# Interface review of a minibinder against an Acinetobacter GT-D fold protein

The target was the glycosyltransferase GT-D fold domain-containing protein from Acinetobacter.

Target sequence: MFKFNKKRWLSENKKDLQDFEDQLLYSMIETLEQVEKGKSLARFGDGEITLIDGDDIDFQKADPELAAELVNILRNDDESLLVCLPTILKACNDYEKNWWLKFWYVRWNDLKNKLNFNRHYGHSMVTRPDFFIMYPDKAIEMWKSIWNHKKIILITGEGSRLNLEHHLFDNASERQVIYSVAKNAYSDVSRVVNNVQKVTDKNTLILIALGPTGTVLAKRFSDMGYQALDIGHITSSYDEAIQMESVYFQ

Starting binder sequence: SLLAELEDQLEQLRHKLYGLWLLIKDSEAAAAEGVGGAAERAAMYKRQAEDTKAEFDTVMAHYERVKAQ

Backbone model:
């Protein structure tokens, strides 16, 4: 286990990271404000960055074409898409901060060479329990306002626990699911795009819970003129936040 | 403003509670696997969560008094 010299790494990289986060990374609230303005959302977490490095993750084997496509998304120059990254120095709690510092120790120098420093990045945690816990009313309000009275299409994998019947979606006007495969969904992208196009129009909001393929699909649908949001497992994240609420706040 | 400062404190305390929630869950899972010291760490994090909740309640009461003015 790397009980690495965290102080040395921070002293060598702290200003660089702080300047990036302060100048180019939107807060969680600012990120959703951009989505409210109509931007699509493509999120990078540890899995997407691991795939860029050529390593497998549990539900997606490494694939050079996927890695290249993810790097292109990371450098996105289209104003209609907001690309999201996790943060290191603005971590919300000690557990997540320590985890992300260990992750970035290995990867930050390579990643920063792939970024577009002429663009803001969003905050990947907007779909995670952090957001709902930090802003218990506002987070829900902002998400629900994004799909209020809209037809939504959810793209997810077979066996996914993400459920459109969840009350978080109860103010959408229509709800439809299109399934991809459970693992290695990158191989299924063309079929999914074709199936979505058969049932959608430009006023349909596309929501995606499909791991790294969800990041890819958000970009591809954005290029086609749709609003597409990589929301991950937002309903289970919301439910976890509510569970913690019930323990501490009755 | 004072209300904005109190709101920020409440948000930070909720986030601290979430961090402790995660630490408790990890420590309990480790204890179930027989990792030495994990049960003691879980108990420590639970006490810290209780202290953090008490601090939250204090700040919330202050916030509500100020808001009612």
């Amino acid at each position: 286990m790397f009980k690495f010299n965290k102080k040395r790494w921070l002293s060598e990289n702290k200003k660089d990271l702080q300047d990036f986060e302060d100048q180019l990374l939107y807060s969680m609230i600012e990120t959703l404000e951009q989505v409210e303005k109509g931007k699509s959302l493509a999120r990078f977490g540890d899995g997407e960055i691991t795939l860029i490095d050529g390593d497998d993750i549990d539900f997606q084997k490494a694939d050079p074409e996927l890695a290249a496509e993810l790097v292109n998304i990371l450098r996105n120059d289209d104003e209609s898409l907001l690309v999201c990254l996790p943060t290191i120095l603005k971590a919300c709690n000690d557990y997540e901060k320590n985890w992300w510092l260990k992750f970035w120790y290995v990867r930050w120098n390579d990643l920063k060479n792939k970024l577009n420093f002429n663009r803001h990045y969003g905050h990947s945690m907007v779909t995670r329990p952090d957001f709902f816990i930090m802003y218990p009313d506002k987070a829900i309000e902002m998400w629900k306002s994004i799909w209020n009275h809209k037809k939504i299409i959810l793209i997810t994998g077979e066996g996914s626990r993400l459920n459109l019947e969840h009350h978080l979606f109860d103010n959408a006007s229509e709800r439809q699911v299109i399934y991809s495969v459970a693992k290695n969904a990158y191989s299924d992208v063309s079929r999914v795009v074709n199936n979505v196009q058969k049932v959608t129009d430009k006023n349909t909001l596309i929501l995606i819970a499909l791991g790294p393929t969800g990041t890819v699909l958000a970009k591809r649908f954005s290029d086609m003129g749709y609003q597409a949001l990589d929301i991950g497992h937002i309903t289970s994240s919301y439910d976890e936040a509510i569970q913690m609420e019930s323990v501490y706040f009755q | 403003s004072l209300l904005a400062e109190l709101e920020d404190q409440l948000e930070q305390l909720r986030h601290k509670l979430y961090g402790l929630w995660l630490l408790i869950k990890d420590s309990e899972a480790a204890a179930a696997e027989g990792v030495g010291g994990a049960a003691e760490r879980a108990a420590m994090y639970k006490r810290q969560a209780e202290d953090t909740k008490a601090e939250f309640d204090t700040v919330m009461a202050h916030y509500e008094r100020v808001k009612a003015q």

All structures and binding outcomes here were computed predictions, not experimental measurements.

## The central aromatics and their neighbours

The first mutant combined E11→Y, Y18→K, W21→L and A49→V. Binder E11 had touched target M134 and Y135, Y18 had lain among target P129, D130, I133 and M244, and W21 and A49 had both met target Y248. The predicted verdict was a severely impaired binder. K18 formed salt bridges with target E96 and D130, while L21 lacked tryptophan's contacts with target Q243 and V247. The new charge pairs may not have repaid the lost aromatic surface.

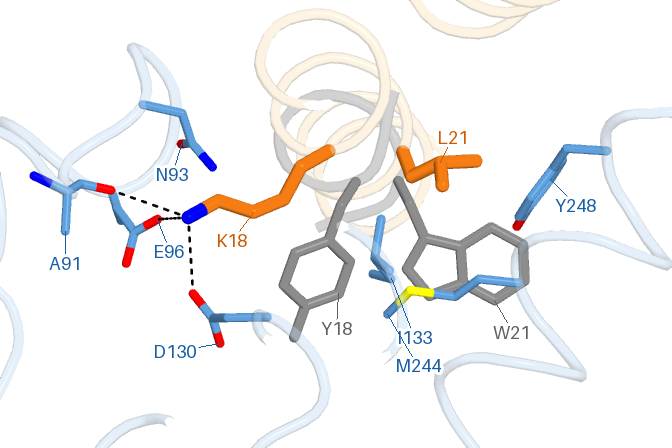
Y18→K and W21→L near target E96, D130 and M244, with old side chains gray, new ones orange and target residues blue. Here and below, any dashes link polar atoms that lie close in one sampled model; a bond that most other predictions lack is treated as absent in the text.

Next came R14→K, H15→D, G19→N and F56→V. R14 had bonded to target E245 and the I133 backbone, H15 had touched target C92 and M134, G19 had grazed target N93 and Y95, and F56 had met target F249. The computed result was a large loss against the starting sequence. The mutant could not be placed reliably, so no contacts explained it.

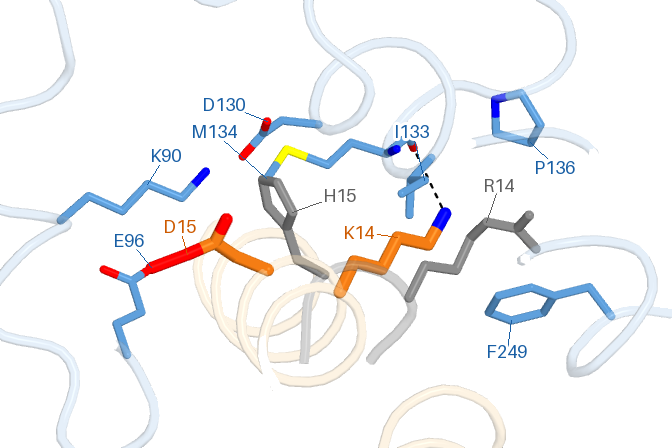
H15→D and R14→K with target D130, I133, M134 and P136.

## The target's 91–95 loop and M134

L23→F changed a residue on the binder's first helix that had rested against target Y95. Grafting it onto the starting sequence improved the modelled grip, and this mutant became the parent sequence. F23 touched target D94 as well as Y95, probably because its broader ring covered more of the loop. Binder W21 also gained a hydrogen bond to target E240.

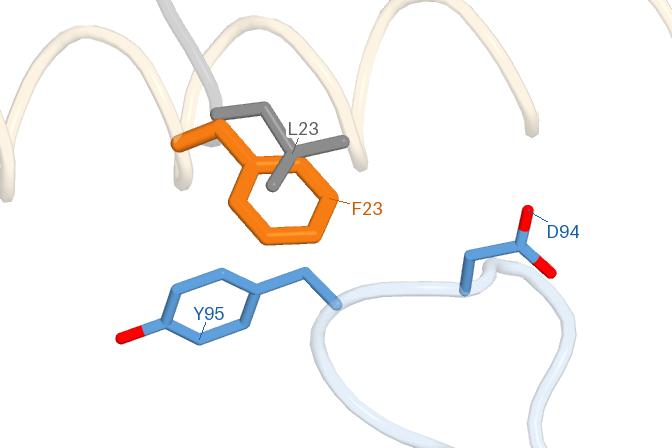
L23→F beside target D94 and Y95.

H15→W, L17→Y, G19→I and F56→M came together. H15 had touched target C92, G19 had skimmed the same loop, and L17 and F56 had shared target F249. Carrying these, the binder was predicted to bind far worse than the parent sequence. No dependable binding geometry emerged, so crowding by the bulkier side chains was only a guess.

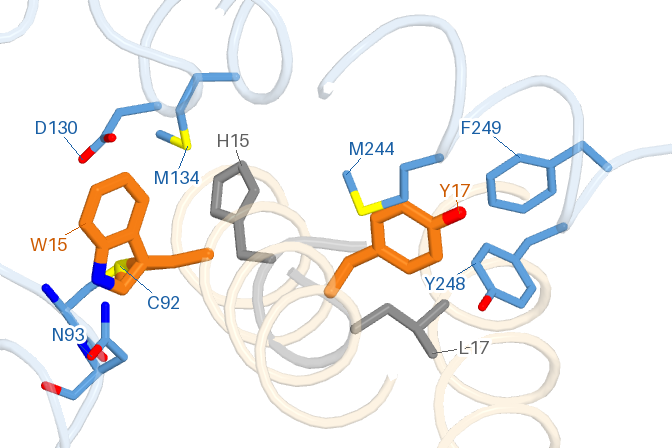
H15→W and L17→Y with target C92, M134, Y248 and F249.

E11→A and H15→G shortened a glutamate that by then had no stable contact and a histidine touching target C92. The predicted verdict was an improved binder, which became the parent sequence. A11 nestled against target M134 and Y135, the G15 backbone hydrogen-bonded to target N93, and Y18 gained a hydrogen bond to target E240. Alanine may have suited its nonpolar neighbours better than glutamate, but neither replacement was tested alone.

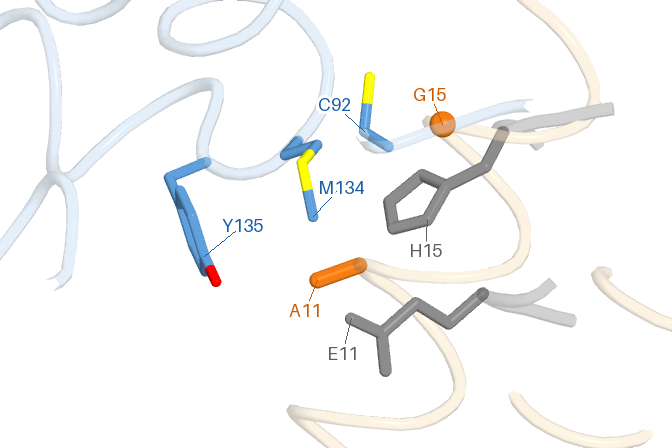
H15→G and E11→A near target C92, M134 and Y135.

## The target's C-terminal helix and residues 129–135

Another mutant carried L17→H, Y18→H, W21→F and F56→H. L17 and F56 had leaned on target F249, while Y18 and W21 had both met target E240 and M244. The computed result was neutral, and the parent sequence stayed. H17 and H56 still touched target F249, H18 and F21 kept target M244, and H18 hydrogen-bonded to target Y248. These rings apparently preserved enough packing.

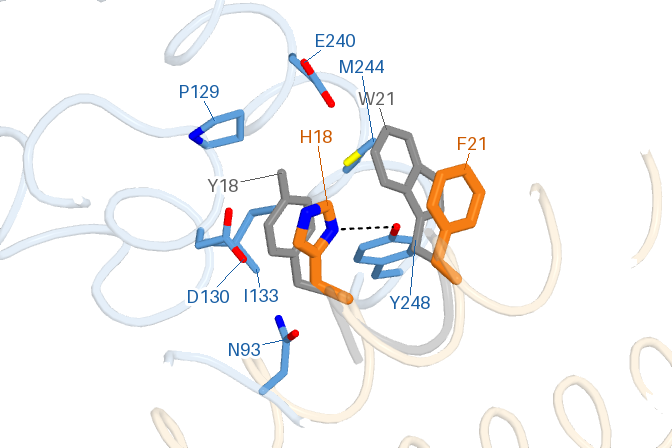
Y18→H and W21→F among target I133, E240, M244 and Y248.

E33→S altered a position without lasting target contact, and F56→Y altered the second-helix ring beside target F249. Grafting both onto the parent sequence left its modelled grip about the same, and they were not kept. S33 stayed off the interface and Y56 retained target F249, suggesting that the hydroxyl added little.

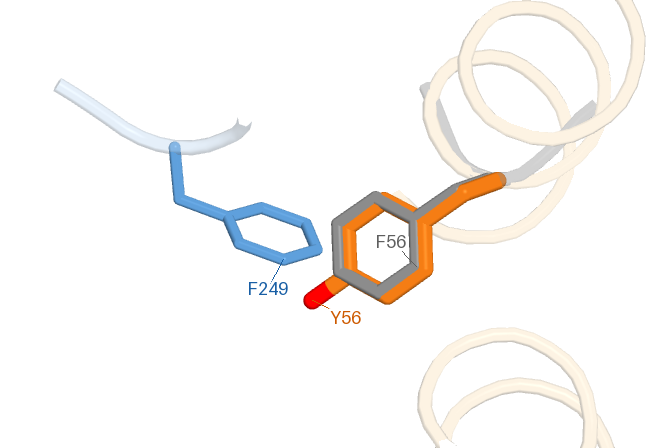
F56→Y beside target F249.

Y18→L replaced a ring that had touched target P129, I133 and M244 and hydrogen-bonded to E240. With leucine, the binder was predicted to bind worse than the parent sequence. L18 reached target D130, I133 and M244 but missed P129 and E240. A flat ring probably fitted this site better than a branched side chain.

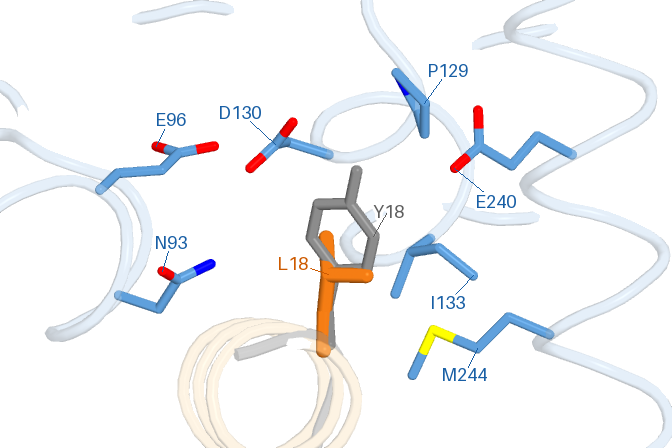
Y18→L with target P129, D130, I133, E240 and M244.

A11→I and F56→W enlarged the residues facing target M134 and Y135, and target F249, respectively. The predicted verdict was an equivalent binder, so the parent sequence remained. Both kept the same partners, suggesting room for bulk but little reward. Elsewhere, binder L17 gained target M244, while Y18 lost its hydrogen bond to target E240.

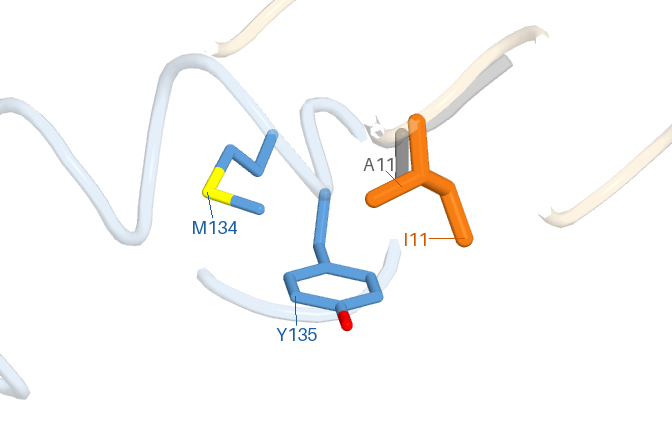
A11→I against target M134 and Y135.

## Binder position 15 and target D130

G15→H, I24→V, A30→E and F56→Y followed. The G15 backbone had bonded to target N93, I24 had brushed target Y248, A30 had lacked a stable partner, and F56 had met target F249. The computed result was a gain, making this the parent sequence. H15 kept the backbone bond, hydrogen-bonded to target D130 and the A91 backbone, and touched target C92 and M134. V24 and E30 made no persistent contacts, and Y56 stayed on target F249. The restored histidine was a plausible contributor, though its effect was not isolated.

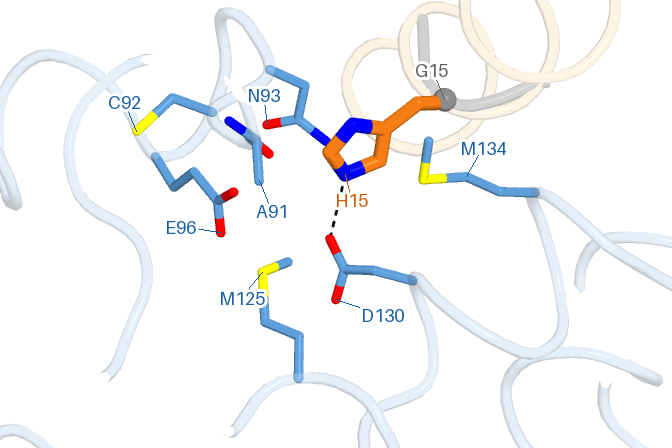
G15→H among target A91, C92, N93, D130 and M134.

H15→Y, L17→N, W21→L and Y56→N changed that histidine and residues that together had covered target M244, Y248 and F249. Grafting them onto the parent sequence greatly loosened its modelled grip. Y15 hydrogen-bonded to target A91, E96 and D130, but N17 lost target M244, L21 lost target E240 and Q243, and N56 disengaged. Thinner packing on the target helix likely outweighed the polar bonds.

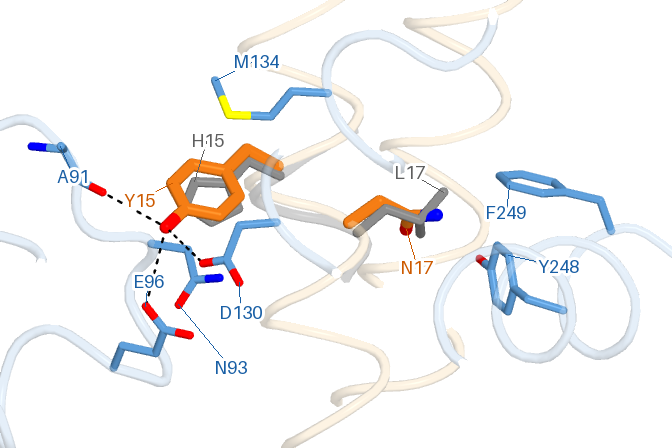
H15→Y and L17→N with target A91, E96, D130, Y248 and F249.

## Binder positions around target M244, Y248 and F249

L17→K and W21→Q replaced a leucine touching target M244, Y248 and F249 and a tryptophan spanning target E240, Q243, M244 and Y248. Carrying both, the binder was expected to bind worse than the parent sequence. K17 hydrogen-bonded to the target Y248 backbone but left M244, and Q21 kept only target M244 and Y248. Flexible polar chains seemed a poor match for this largely hydrophobic surface.

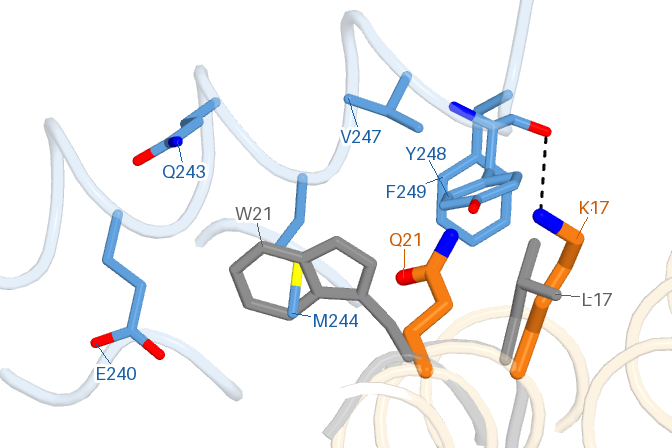
W21→Q and L17→K along target E240, M244, Y248 and F249.

Y18→F and W21→Y exchanged the rings that had shared target E240 and M244. The predicted verdict was an equivalent binder, and the parent sequence was retained. F18 kept tyrosine's packing partners without the hydrogen bond, and Y21 lay against target M244, V247 and Y248. Aromatic shape apparently mattered more than that bond.

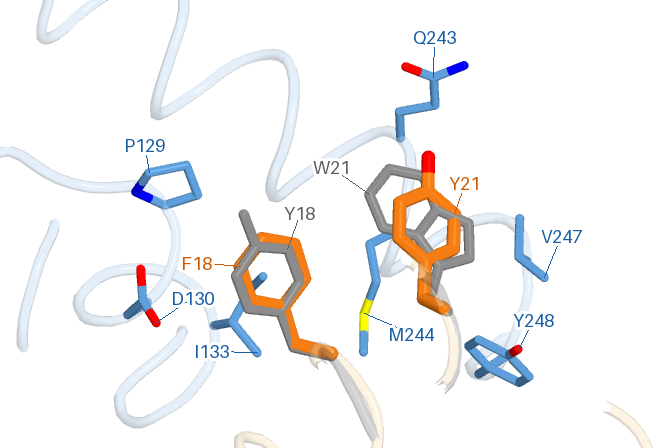
Y18→F and W21→Y with target P129, I133, M244, V247 and Y248.

A11→M, R14→E, L17→R and K53→G were combined. A11 had touched target M134 and Y135, R14 had paired with target E245, L17 had lain on the target's C-terminal helix, and K53 had bonded to the target Y248 backbone. The computed result was a large loss against the parent sequence. The binder docked differently, with M11 on target R8, E14 on target F2 and K3, and R17 and G53 unengaged. Reversing the charge at 14 and charging position 17 may have disfavored the original site.

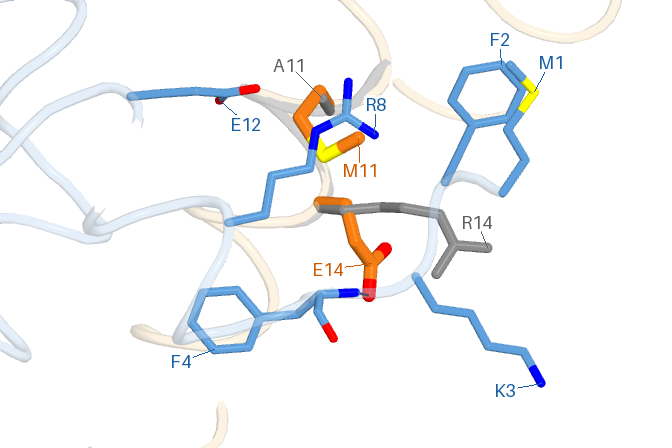
R14→E and A11→M near target F2, K3 and R8, with the old binder laid onto the new pose.

A11→L, L17→E, Y18→F and D26→N changed residues whose target partners had included M134, Y248, E240 and Y95, respectively. Carrying these, the binder was predicted to bind far worse than the parent sequence. It shifted, moving F18 toward target C92 and N93 and leaving E17 with only target F249, while L11 and N26 kept their partners. A carboxylate against the hydrophobic patch was a likely but unproven cause.

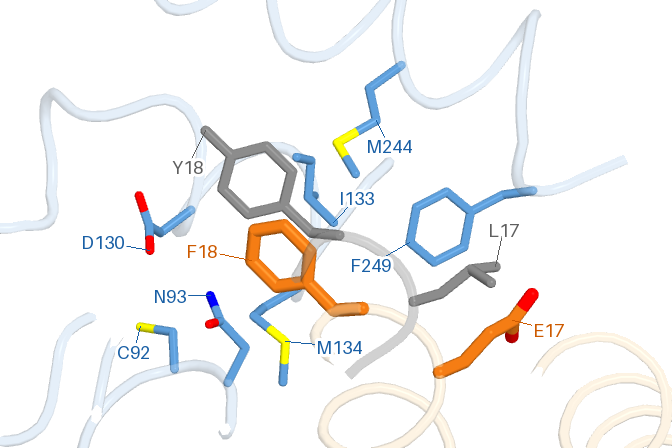
Y18→F and L17→E with target C92, N93, M244 and F249.

## The whole interface

The best design carried E11→A, L23→F, I24→V, A30→E and F56→Y, with histidine back at 15. It was predicted to bind far better than the start, through a confidently modelled interface.

Final binder sequence: SLLAELEDQLAQLRHKLYGLWLFVKDSEAEAAEGVGGAAERAAMYKRQAEDTKAEYDTVMAHYERVKAQ

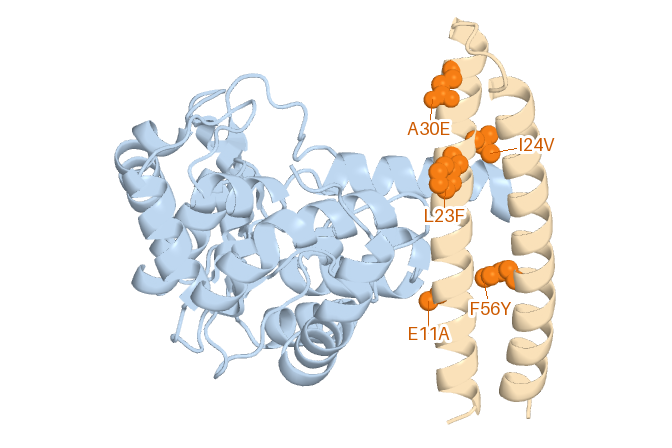
The final complex, with the target pale blue, the binder pale orange and side chains that differ from the start as orange spheres.

The predictions favored an interface carried by binder positions 14, 15, 17, 18 and 21. That meant arginine at 14 for target E245 and the I133 backbone, leucine at 17 against target M244, Y248 and F249, and aromatic rings at 18 and 21. Histidine at 15 linked the target's 91–95 loop to D130, although glycine also appeared in an improved mutant.

Around that core, the predictions favored phenylalanine at 23 for target D94 and Y95, and accepted alanine or isoleucine at 11 and various rings at 56. Binder L22 and D26 remained on target Y95, as did A49 and K53 on target Y248.

They disfavored mutants with non-aromatic residues at 18, 21 or 56, charged residues at 17, or replacements of R14 or G19. Only the preferences at 18 and 23 were tested by single replacements, and the rest were inferred from combinations.